# A nanobody against a plant leucine-rich repeat surface

The surface covered by the binder belonged to a leucine-rich repeat-containing N-terminal plant-type domain-containing protein from Brassicaceae. It consisted of short strands and adjoining loops, with exposed aromatic side chains bordered by polar and charged ones. The binder was a nanobody of 126 residues.

Target sequence, possibly one domain of the protein: MSSPQLSKLDFSYNDFSGHIFQGLGRCLRLSVLRAGFNNLSGEIPSDIYNLSKLEQLFLPANQLTGKIDNNITRLKKLTSLELYFNHLEGEIPMDIGKLSSLQLHINNLTGLRALAF

Starting nanobody: QVQLQESGGGLVMTGGSLRLSCAVSGRTSNIALFAWFRQAPGKEREFVSGMRRKNGAIYSADSVKDRFTISRDKTKNTVYLQMNSLKPEDTAVYYCAAIVREYDYSTGILDPYWYWGQGTQVTVSS

The predicted pose of the binder on its target:
């Protein structure tokens, strides 16, 4: 988890529950974090926003709550953000357009239109 | 690899009920999620309700969450959408969909892949 060599982590399509591990922000080489289609709950931990090399955040089909933190804009290399099929609330941060390469698939269940393509 | 066939659409009065069925066949073990979408004339296709195959977790659009219920009969490989208290704005073609885990050999990742049925018309009259 906190290995300095870890660049890609994918444990999608399992039965993991509980909160997203709070220490993932220490995996500074991480470019891909995929944990979609689990039973994860709680909010996205704020230390995720320390992952300056992160290109993909794939967390759809969990039980995640809370809002998308405006610190998402610190992830300057982010190209894919997929959060559909969760219980996220609130508005998409206004500054998210500063992530010029981002392909965005976010919903509060109602934003699933990005998947209906 | 996965085939979806909807049935049960038709004409119903405002306030009435209708139950849609989706027969699922093919390589069903790779399905991660079942869903219903709908598309009204002149509008984009929109999400209605979905269910995780493995643990049964349910997701519903706010506009239908108190009136529509997704369910599944594992023995018949059939997914249902029970629609109650129907309104004229529910008039649409309803599509069954499934997200399948597909291995992408170029990336080494299981990516979500969408399969769609042909749709069934639901018309709610006043």
């Amino acid at each position: 988890m906190s290995s300095p060599q870890l660049s890609k982590l994918d444990f999608s399509y399992n039965d993991f529950s509980g909160h997203i591990f709070q220490g993932l922000g220490r995996c500074l080489r991480l470019s891909v974090l995929r944990a979609g289609f689990n039973n994860l709950s709680g909010e996205i931990p704020s230390d995720i926003y320390n992952l300056s090399k992160l290109e993909q955040l794939f967390l759809p089909a969990n039980q995640l709550t809370g809002k998308i933190d405006n610190n998402i804009t610190r992830l300057k290399k982010l190209t894919s953000l997929e959060l559909y099929f969760n219980h996220l609330e609130g508005e998409i941060p206004m500054d998210i357009g500063k992530l010029s390469s981002l392909q965005l698939h976010i919903n509060n269940l109602t934003g699933l239109r990005a998947l209906a393509f | 690899q996965v085939q979806l066939q909807e049935s049960g659409g038709g004409l119903v009065m405002t306030g009435g009920s209708l139950r849609l069925s989706c027969a699922v066949s093919g390589r069903t073990s790779n399905i991660a999620l079942f869903a219903w979408f709908r598309q009204a004339p002149g509008k984009e296709r929109e999400f209605v309700s979905g269910m995780r195959r493995k643990n049964g977790a349910i997701y519903s659009a706010d506009s239908v969450k108190d009136r529509f219920t997704i369910s599944r009969d594992k023995t018949k490989n059939t997914v249902y959408l029970q629609m109650n208290s129907l309104k004229p704005e529910d008039t649409a073609v309803y599509y069954c969909a499934a997200i399948v885990r597909e291995y992408d050999y170029s990336t080494g990742i299981l990516d979500p892949y969408w399969y769609w049925g042909q749709g069934t018309q639901v018309t709610v009259s006043s």

Residues were numbered sequentially along each chain, without an antibody scheme. All three of the nanobody's binding loops, CDR1, CDR2 and CDR3, touched the target, as did its framework residue Phe47. Each variant was made from, and compared with, the best design up to that point, called the current lead. All structures and binding outcomes were computed predictions, and none was tested by experiment.

## The surface around target Phe37 and Arg34

The first variant was Arg52Met in CDR2. The arginine lay against target Phe37 and hydrogen-bonded to the backbone of target Phe37, Asn38 and Ala61. With this edit, the predicted hold of the binder on the target tightened, and the variant became the current lead. Methionine gave up the hydrogen bonds and packed against Phe37 and Ala61, which suggested that a flexible nonpolar chain suited this spot better than a charge that is costly to remove from water.

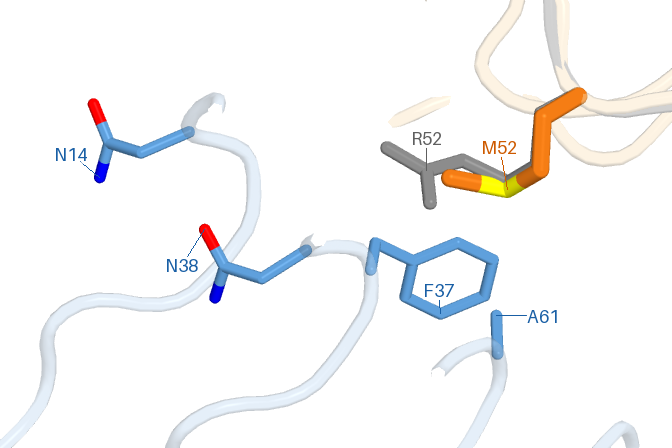
Arg52Met, with the old side chain in gray, the new one in orange, and target Asn14, Phe37, Asn38 and Ala61 in blue. These views use one predicted model apiece and draw its polar contacts as dashes; a bond that most other predictions lack is treated as absent in the text.

Asp111Arg reversed the charge of a CDR3 residue that formed a salt bridge with target Arg34. The edit left predicted binding about as it was and was not kept. The new arginine sat close to the like charge of Arg34, so the original bridge probably contributed little.

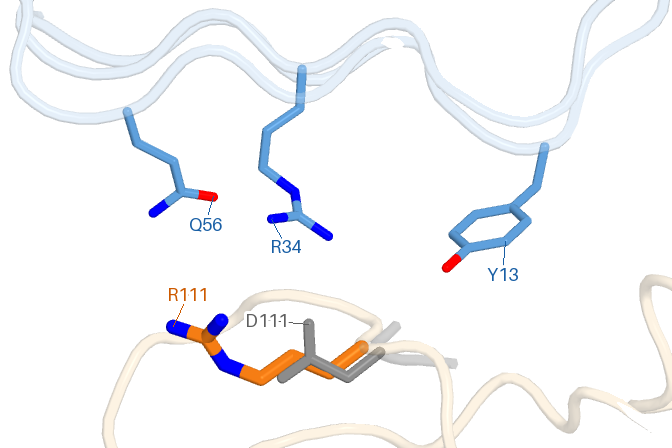
Asp111Arg beside target Tyr13, Arg34 and Gln56.

Leu33Tyr + Asp111Glu changed a CDR1 leucine resting on target Phe37 and Phe85, along with the acidic partner of target Arg34. The pair seemed to hurt predicted binding greatly and was dropped. Glutamate kept the salt bridge and tyrosine additionally reached target Ala61, but binder Ala32, Met52 and Tyr59 lost contacts with target Phe37, Ala61 and Asn62, respectively. Crowding by the larger ring was a plausible cause, although neither edit was tested alone.

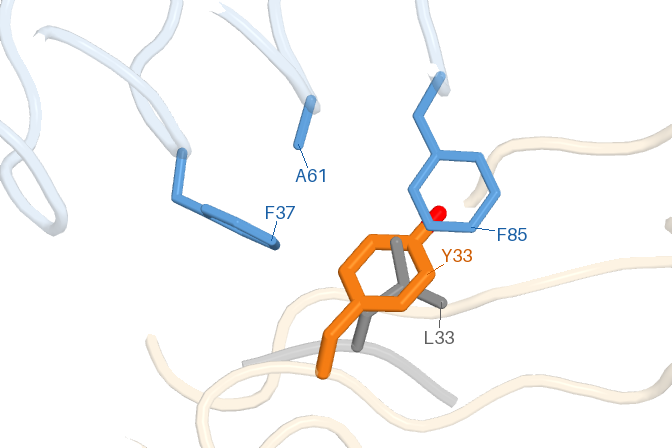
Leu33Tyr among target Phe37, Ala61 and Phe85.

Arg101Glu + Pro112Tyr altered CDR3, where the arginine leaned on target Tyr13 and the proline on target Phe37 and Phe58. With these edits, the modelled hold loosened sharply, and the current lead stood. The variant could not be placed reliably on the target, leaving no contacts from which to explain the loss.

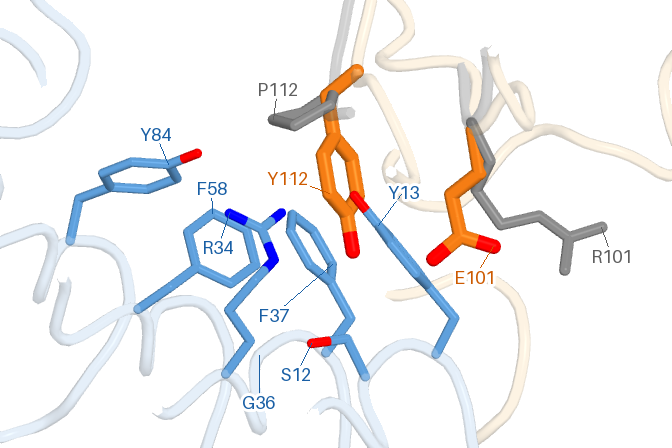
Arg101Glu + Pro112Tyr laid onto the earlier design's pose, near target Tyr13, Arg34, Phe37 and Phe58.

Pro112Ala changed only the proline that met target Phe37 and Phe58. This edit weakened predicted binding and was set aside. Alanine no longer touched those rings, and its backbone hydrogen-bonded to target Tyr13, while that of binder Leu110 ceased to do so. Proline probably supplied both a nonpolar surface and a useful restraint on the loop.

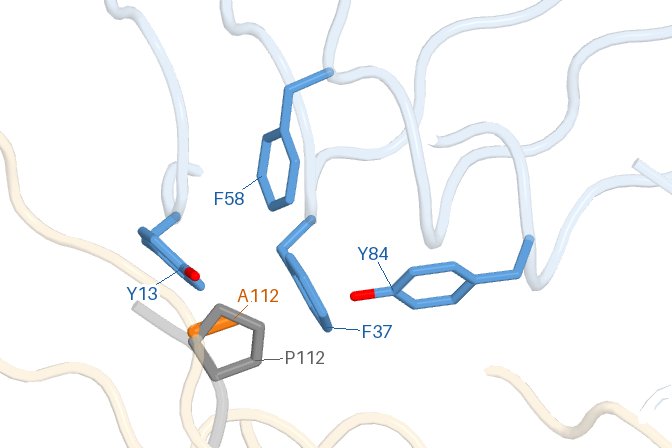
Pro112Ala with target Tyr13, Phe37, Phe58 and Tyr84.

Lys54Arg + Asp111Glu conserved the charge at both positions. The CDR2 lysine packed against target Asp15 and formed a salt bridge with it, while the aspartate paired with target Arg34. The combination appeared to help predicted binding, and both edits entered the current lead. The salt bridges persisted, though the packing on Asp15 was lost, as were the packing and backbone bond between binder Leu110 and target Tyr13. These contacts did not explain the gain, and neither edit could be credited separately.

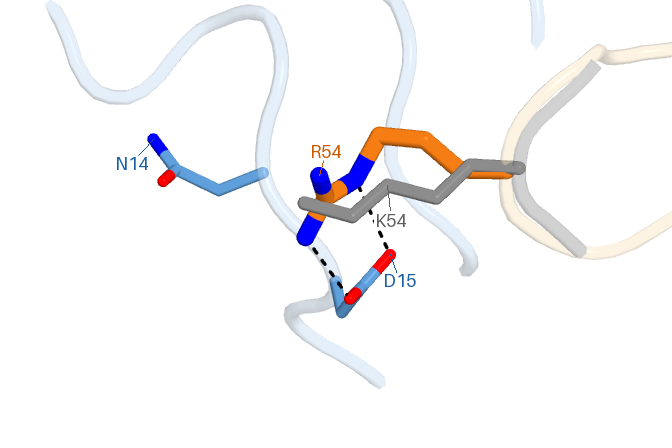
Lys54Arg beside target Asn14 and Asp15.

Ile99Pro + Ile109Leu replaced CDR3 isoleucines lying against target Phe37 and Arg34, respectively. With this pair, the computed hold became much looser, and neither edit was retained. Both new residues kept those partners. Binder Leu110 gained a backbone hydrogen bond to Arg34, while binder Tyr59 lost its bond to the backbone of target Phe85. Proline may have strained the base of CDR3, but an effect of the leucine could not be excluded.

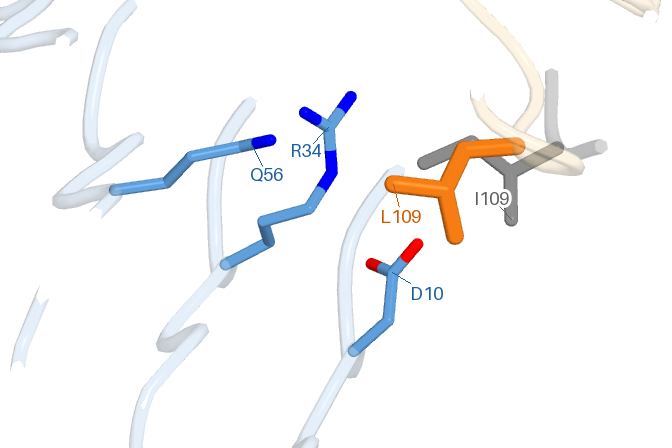
Ile109Leu near target Asp10, Arg34 and Gln56.

Leu110Tyr enlarged a CDR3 residue that only grazed target Tyr13 and Arg34 in the current lead. The edit left expected binding essentially unchanged and was not adopted. Tyrosine hydrogen-bonded to Arg34 through its backbone, and the ring itself apparently added little.

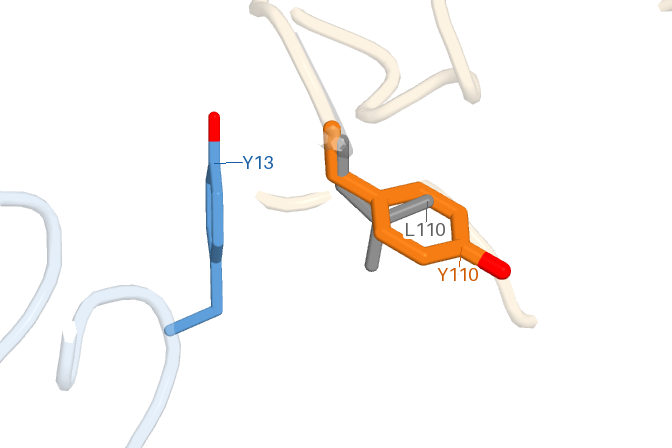
Leu110Tyr beside target Tyr13.

## The aromatic patch and neighbouring loops

Tyr59His changed a CDR2 tyrosine that packed against target Phe85 and His87 and hydrogen-bonded to target Gln63 and the backbone of Asn62 and Phe85. In the prediction, it seemed to hurt binding, so tyrosine stayed. Histidine lay against target Phe85, Asn86, His87 and Thr110 but made none of those bonds. New packing elsewhere apparently could not replace the polar contacts of the longer side chain.

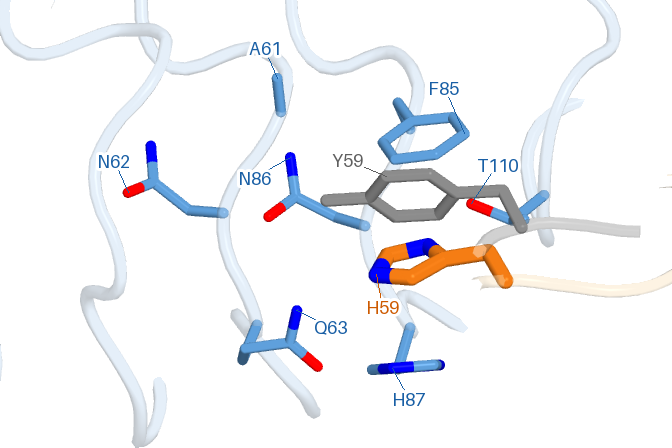
Tyr59His among target Asn62, Gln63, Phe85, Asn86, His87 and Thr110.

Tyr59Ser exchanged the same ring, seated on target Phe85 and His87, for a short side chain that still bore a hydroxyl. With serine, the predicted hold loosened, and the variant was discarded. The residue touched only Phe85, the binder shifted, and its Pro112 left target Phe37. A hydroxyl alone was evidently insufficient, probably because it needed the ring to carry it to its partners.

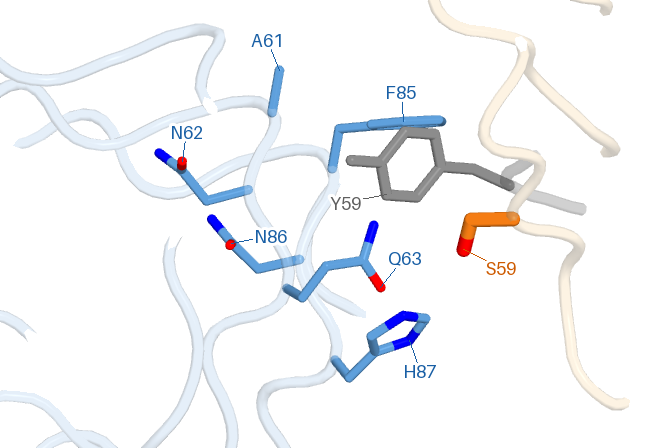
Tyr59Ser with target Asn62, Gln63, Phe85 and His87.

Pro112Leu + Trp114Phe altered the CDR3 proline on target Phe37 and Phe58 and the tryptophan on target Phe85. Together the edits greatly weakened predicted binding and were rejected. No dependable arrangement of the complex emerged. The result agreed with the earlier losses on replacing proline, though the smaller ring at position 114 might also have contributed.

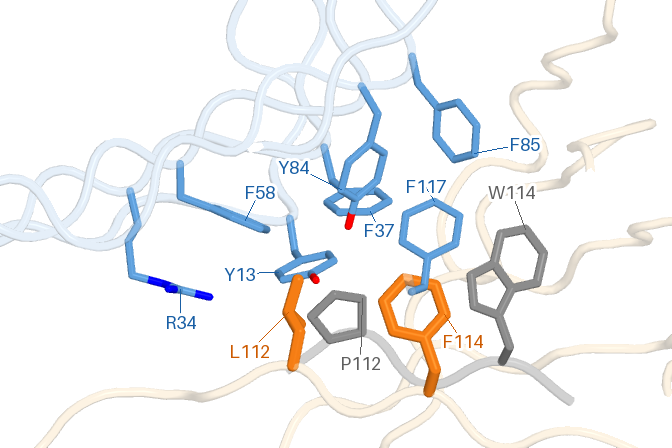
Pro112Leu + Trp114Phe near target Phe37, Phe58, Tyr84 and Phe85.

Asn55Asp placed a charge on a CDR2 residue that brushed target Asn38 and Asn39. It appeared to hurt modelled binding and was not carried forward. Aspartate made only faint contact with Asn39, binder Tyr59 gained packing on target Asn86, and binder Pro112 lost target Phe37. Repulsion from nearby target Asp15 was conceivable, but the contacts gave no clear explanation.

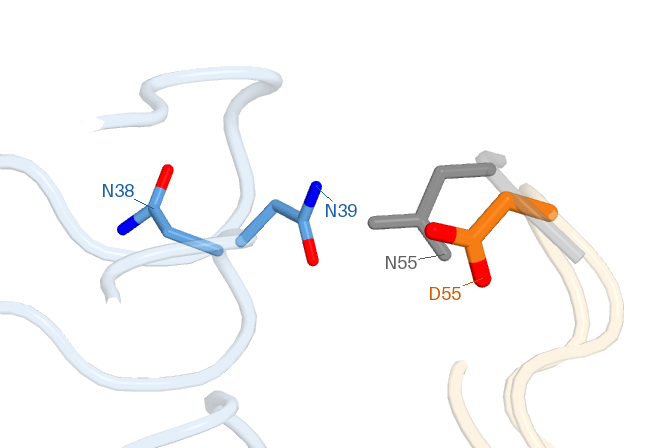
Asn55Asp beside target Asn38 and Asn39.

Arg101Tyr replaced the CDR3 arginine that rested on target Tyr13. With this edit, the expected hold slackened, and arginine was retained. Tyrosine reached both Tyr13 and target Phe37, but binder Pro112 lost Phe37 and binder Tyr59 lost its bond to the backbone of target Phe85. The added ring may have competed for a surface that was already well occupied.

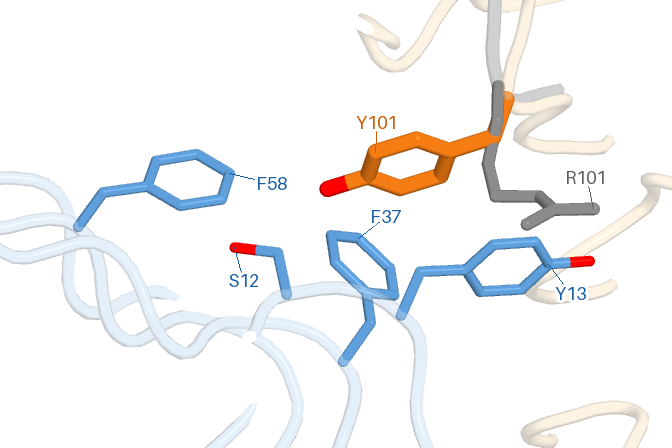
Arg101Tyr with target Ser12, Tyr13, Phe37 and Phe58.

Leu33Thr shortened the CDR1 residue spanning target Phe37 and Phe85. The edit severely weakened computed binding and was dropped. Threonine touched only Phe85 and the binder moved, gaining a hydrogen bond from its Asn55 to target Asn39 but losing that from its Tyr59 to the Phe85 backbone. The smaller, more polar side chain probably filled the space between the rings poorly.

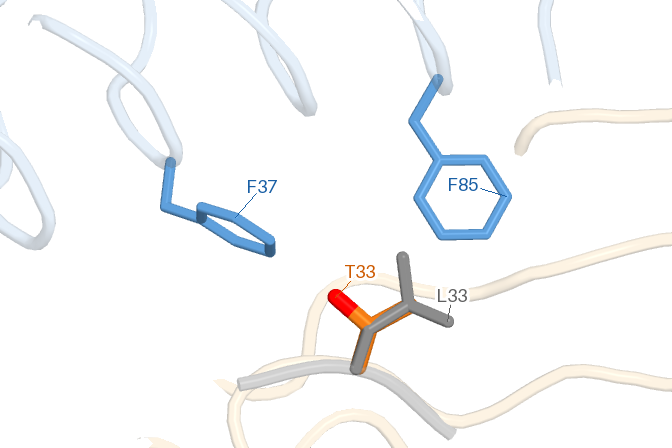
Leu33Thr beside target Phe37 and Phe85.

## The polar margins

Asn55Val + Ile99Met changed the asparagine skirting target Asn38 and Asn39 and the isoleucine on target Phe37. The pair seemed to hurt predicted binding, and the current lead remained. Valine packed against target Asp15 and Asn39, methionine kept Phe37, and binder Leu110 settled on target Tyr13, but binder Tyr59 again lost its bond to target Phe85. Covering polar groups with valine or introducing the more flexible methionine could each have carried a cost.

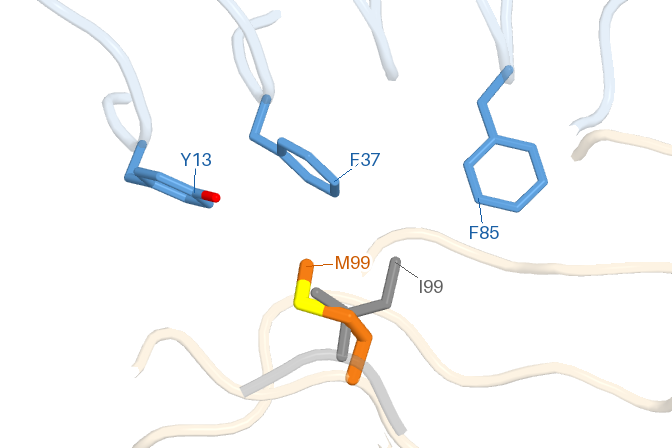
Ile99Met among target Tyr13, Phe37 and Phe85.

Asn55Leu + Tyr59Asp replaced the same lightly engaged asparagine and the tyrosine bonded to target Asn62, Gln63 and Phe85. With both edits, the modelled hold loosened greatly, and neither was kept. The binder shifted, with leucine against target Asn39 and aspartate against Phe85 and in a salt bridge with target Arg113. The missing tyrosine bonds offered a likely reason, although the leucine's share was unknown.

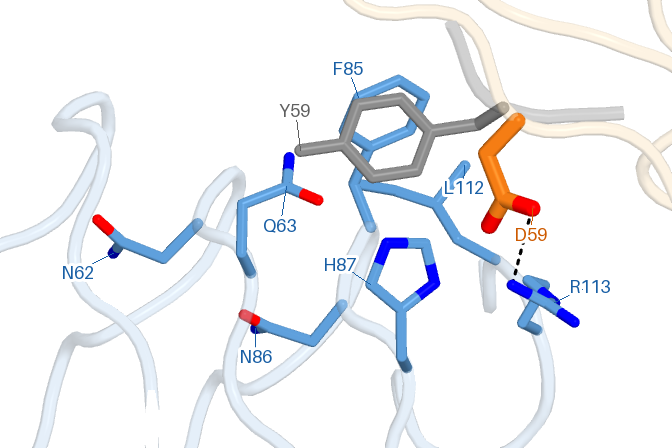
Tyr59Asp near target Asn62, Gln63, Phe85, His87 and Arg113.

Ala57Tyr enlarged a CDR2 residue that scarcely reached target Gln63. The edit left predicted binding much as before, so alanine stayed. The new ring packed against target Gln63 and His87 and hydrogen-bonded to the latter, while binder Tyr59 lost its contacts with both. One tyrosine seemed to have taken over the partners of the other without net benefit.

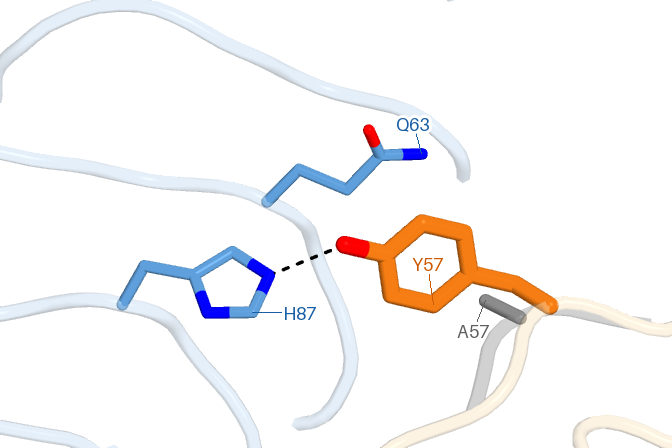
Ala57Tyr beside target Gln63 and His87.

Ile109Tyr changed the CDR3 isoleucine lying against target Arg34. It appeared to help predicted binding, and the variant became the current lead. Tyrosine covered target Asp10 as well as Arg34, and binder Leu110 packed against target Tyr13 and made backbone hydrogen bonds to Tyr13 and Arg34. A broad ring with a polar tip probably suited these charged strand residues and helped seat the adjacent backbone.

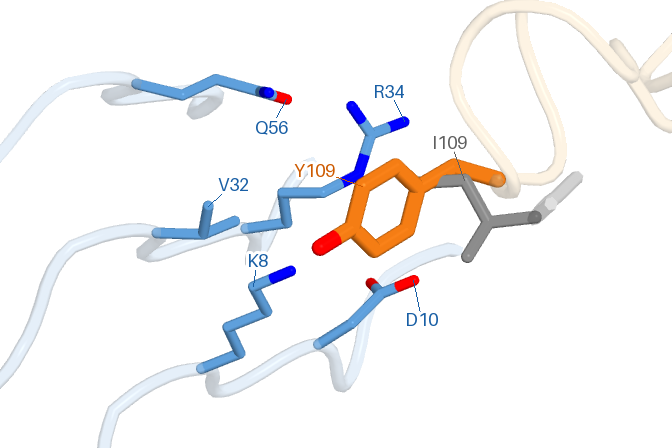
Ile109Tyr with target Lys8, Asp10, Val32, Arg34 and Gln56.

## The interface as a whole

The best design carried Arg52Met + Lys54Arg + Ile109Tyr + Asp111Glu. Its predicted binding was far better than that of the starting nanobody, and its interface was modelled with confidence.

Final sequence: QVQLQESGGGLVMTGGSLRLSCAVSGRTSNIALFAWFRQAPGKEREFVSGMMRRNGAIYSADSVKDRFTISRDKTKNTVYLQMNSLKPEDTAVYYCAAIVREYDYSTGYLEPYWYWGQGTQVTVSS

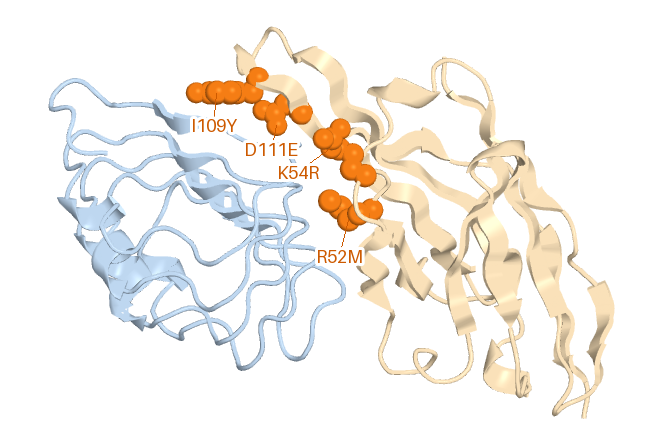
The whole final complex, with the target in pale blue, the binder in pale orange and the side chains that differ from the start as orange spheres.

The predictions favored a closely fitted nonpolar cover for target Phe37, Phe58 and Phe85. On the binder, this meant a medium-sized leucine at 33, methionine at 52 and proline at 112, supported by Ile99 and Trp114, which were changed only in paired edits. They also favored tyrosine at 59, whose ring and hydroxyl combined packing with hydrogen bonding, and arginine over tyrosine at 101.

At the margins, the predictions favored binder Tyr109 over target Asp10 and Arg34. Binder Arg54 and Glu111, facing target Asp15 and Arg34, were favored as a pair, although the charge at 111 appeared dispensable. Binder positions 57 and 110 accepted tyrosine without benefit, whereas every variant that replaced Asn55 fared worse. The changes to avoid, by these predictions, were replacing binder Tyr59 or Pro112, putting a small polar residue at 33, and adding bulk that gained contacts only by displacing neighbours from the aromatic patch.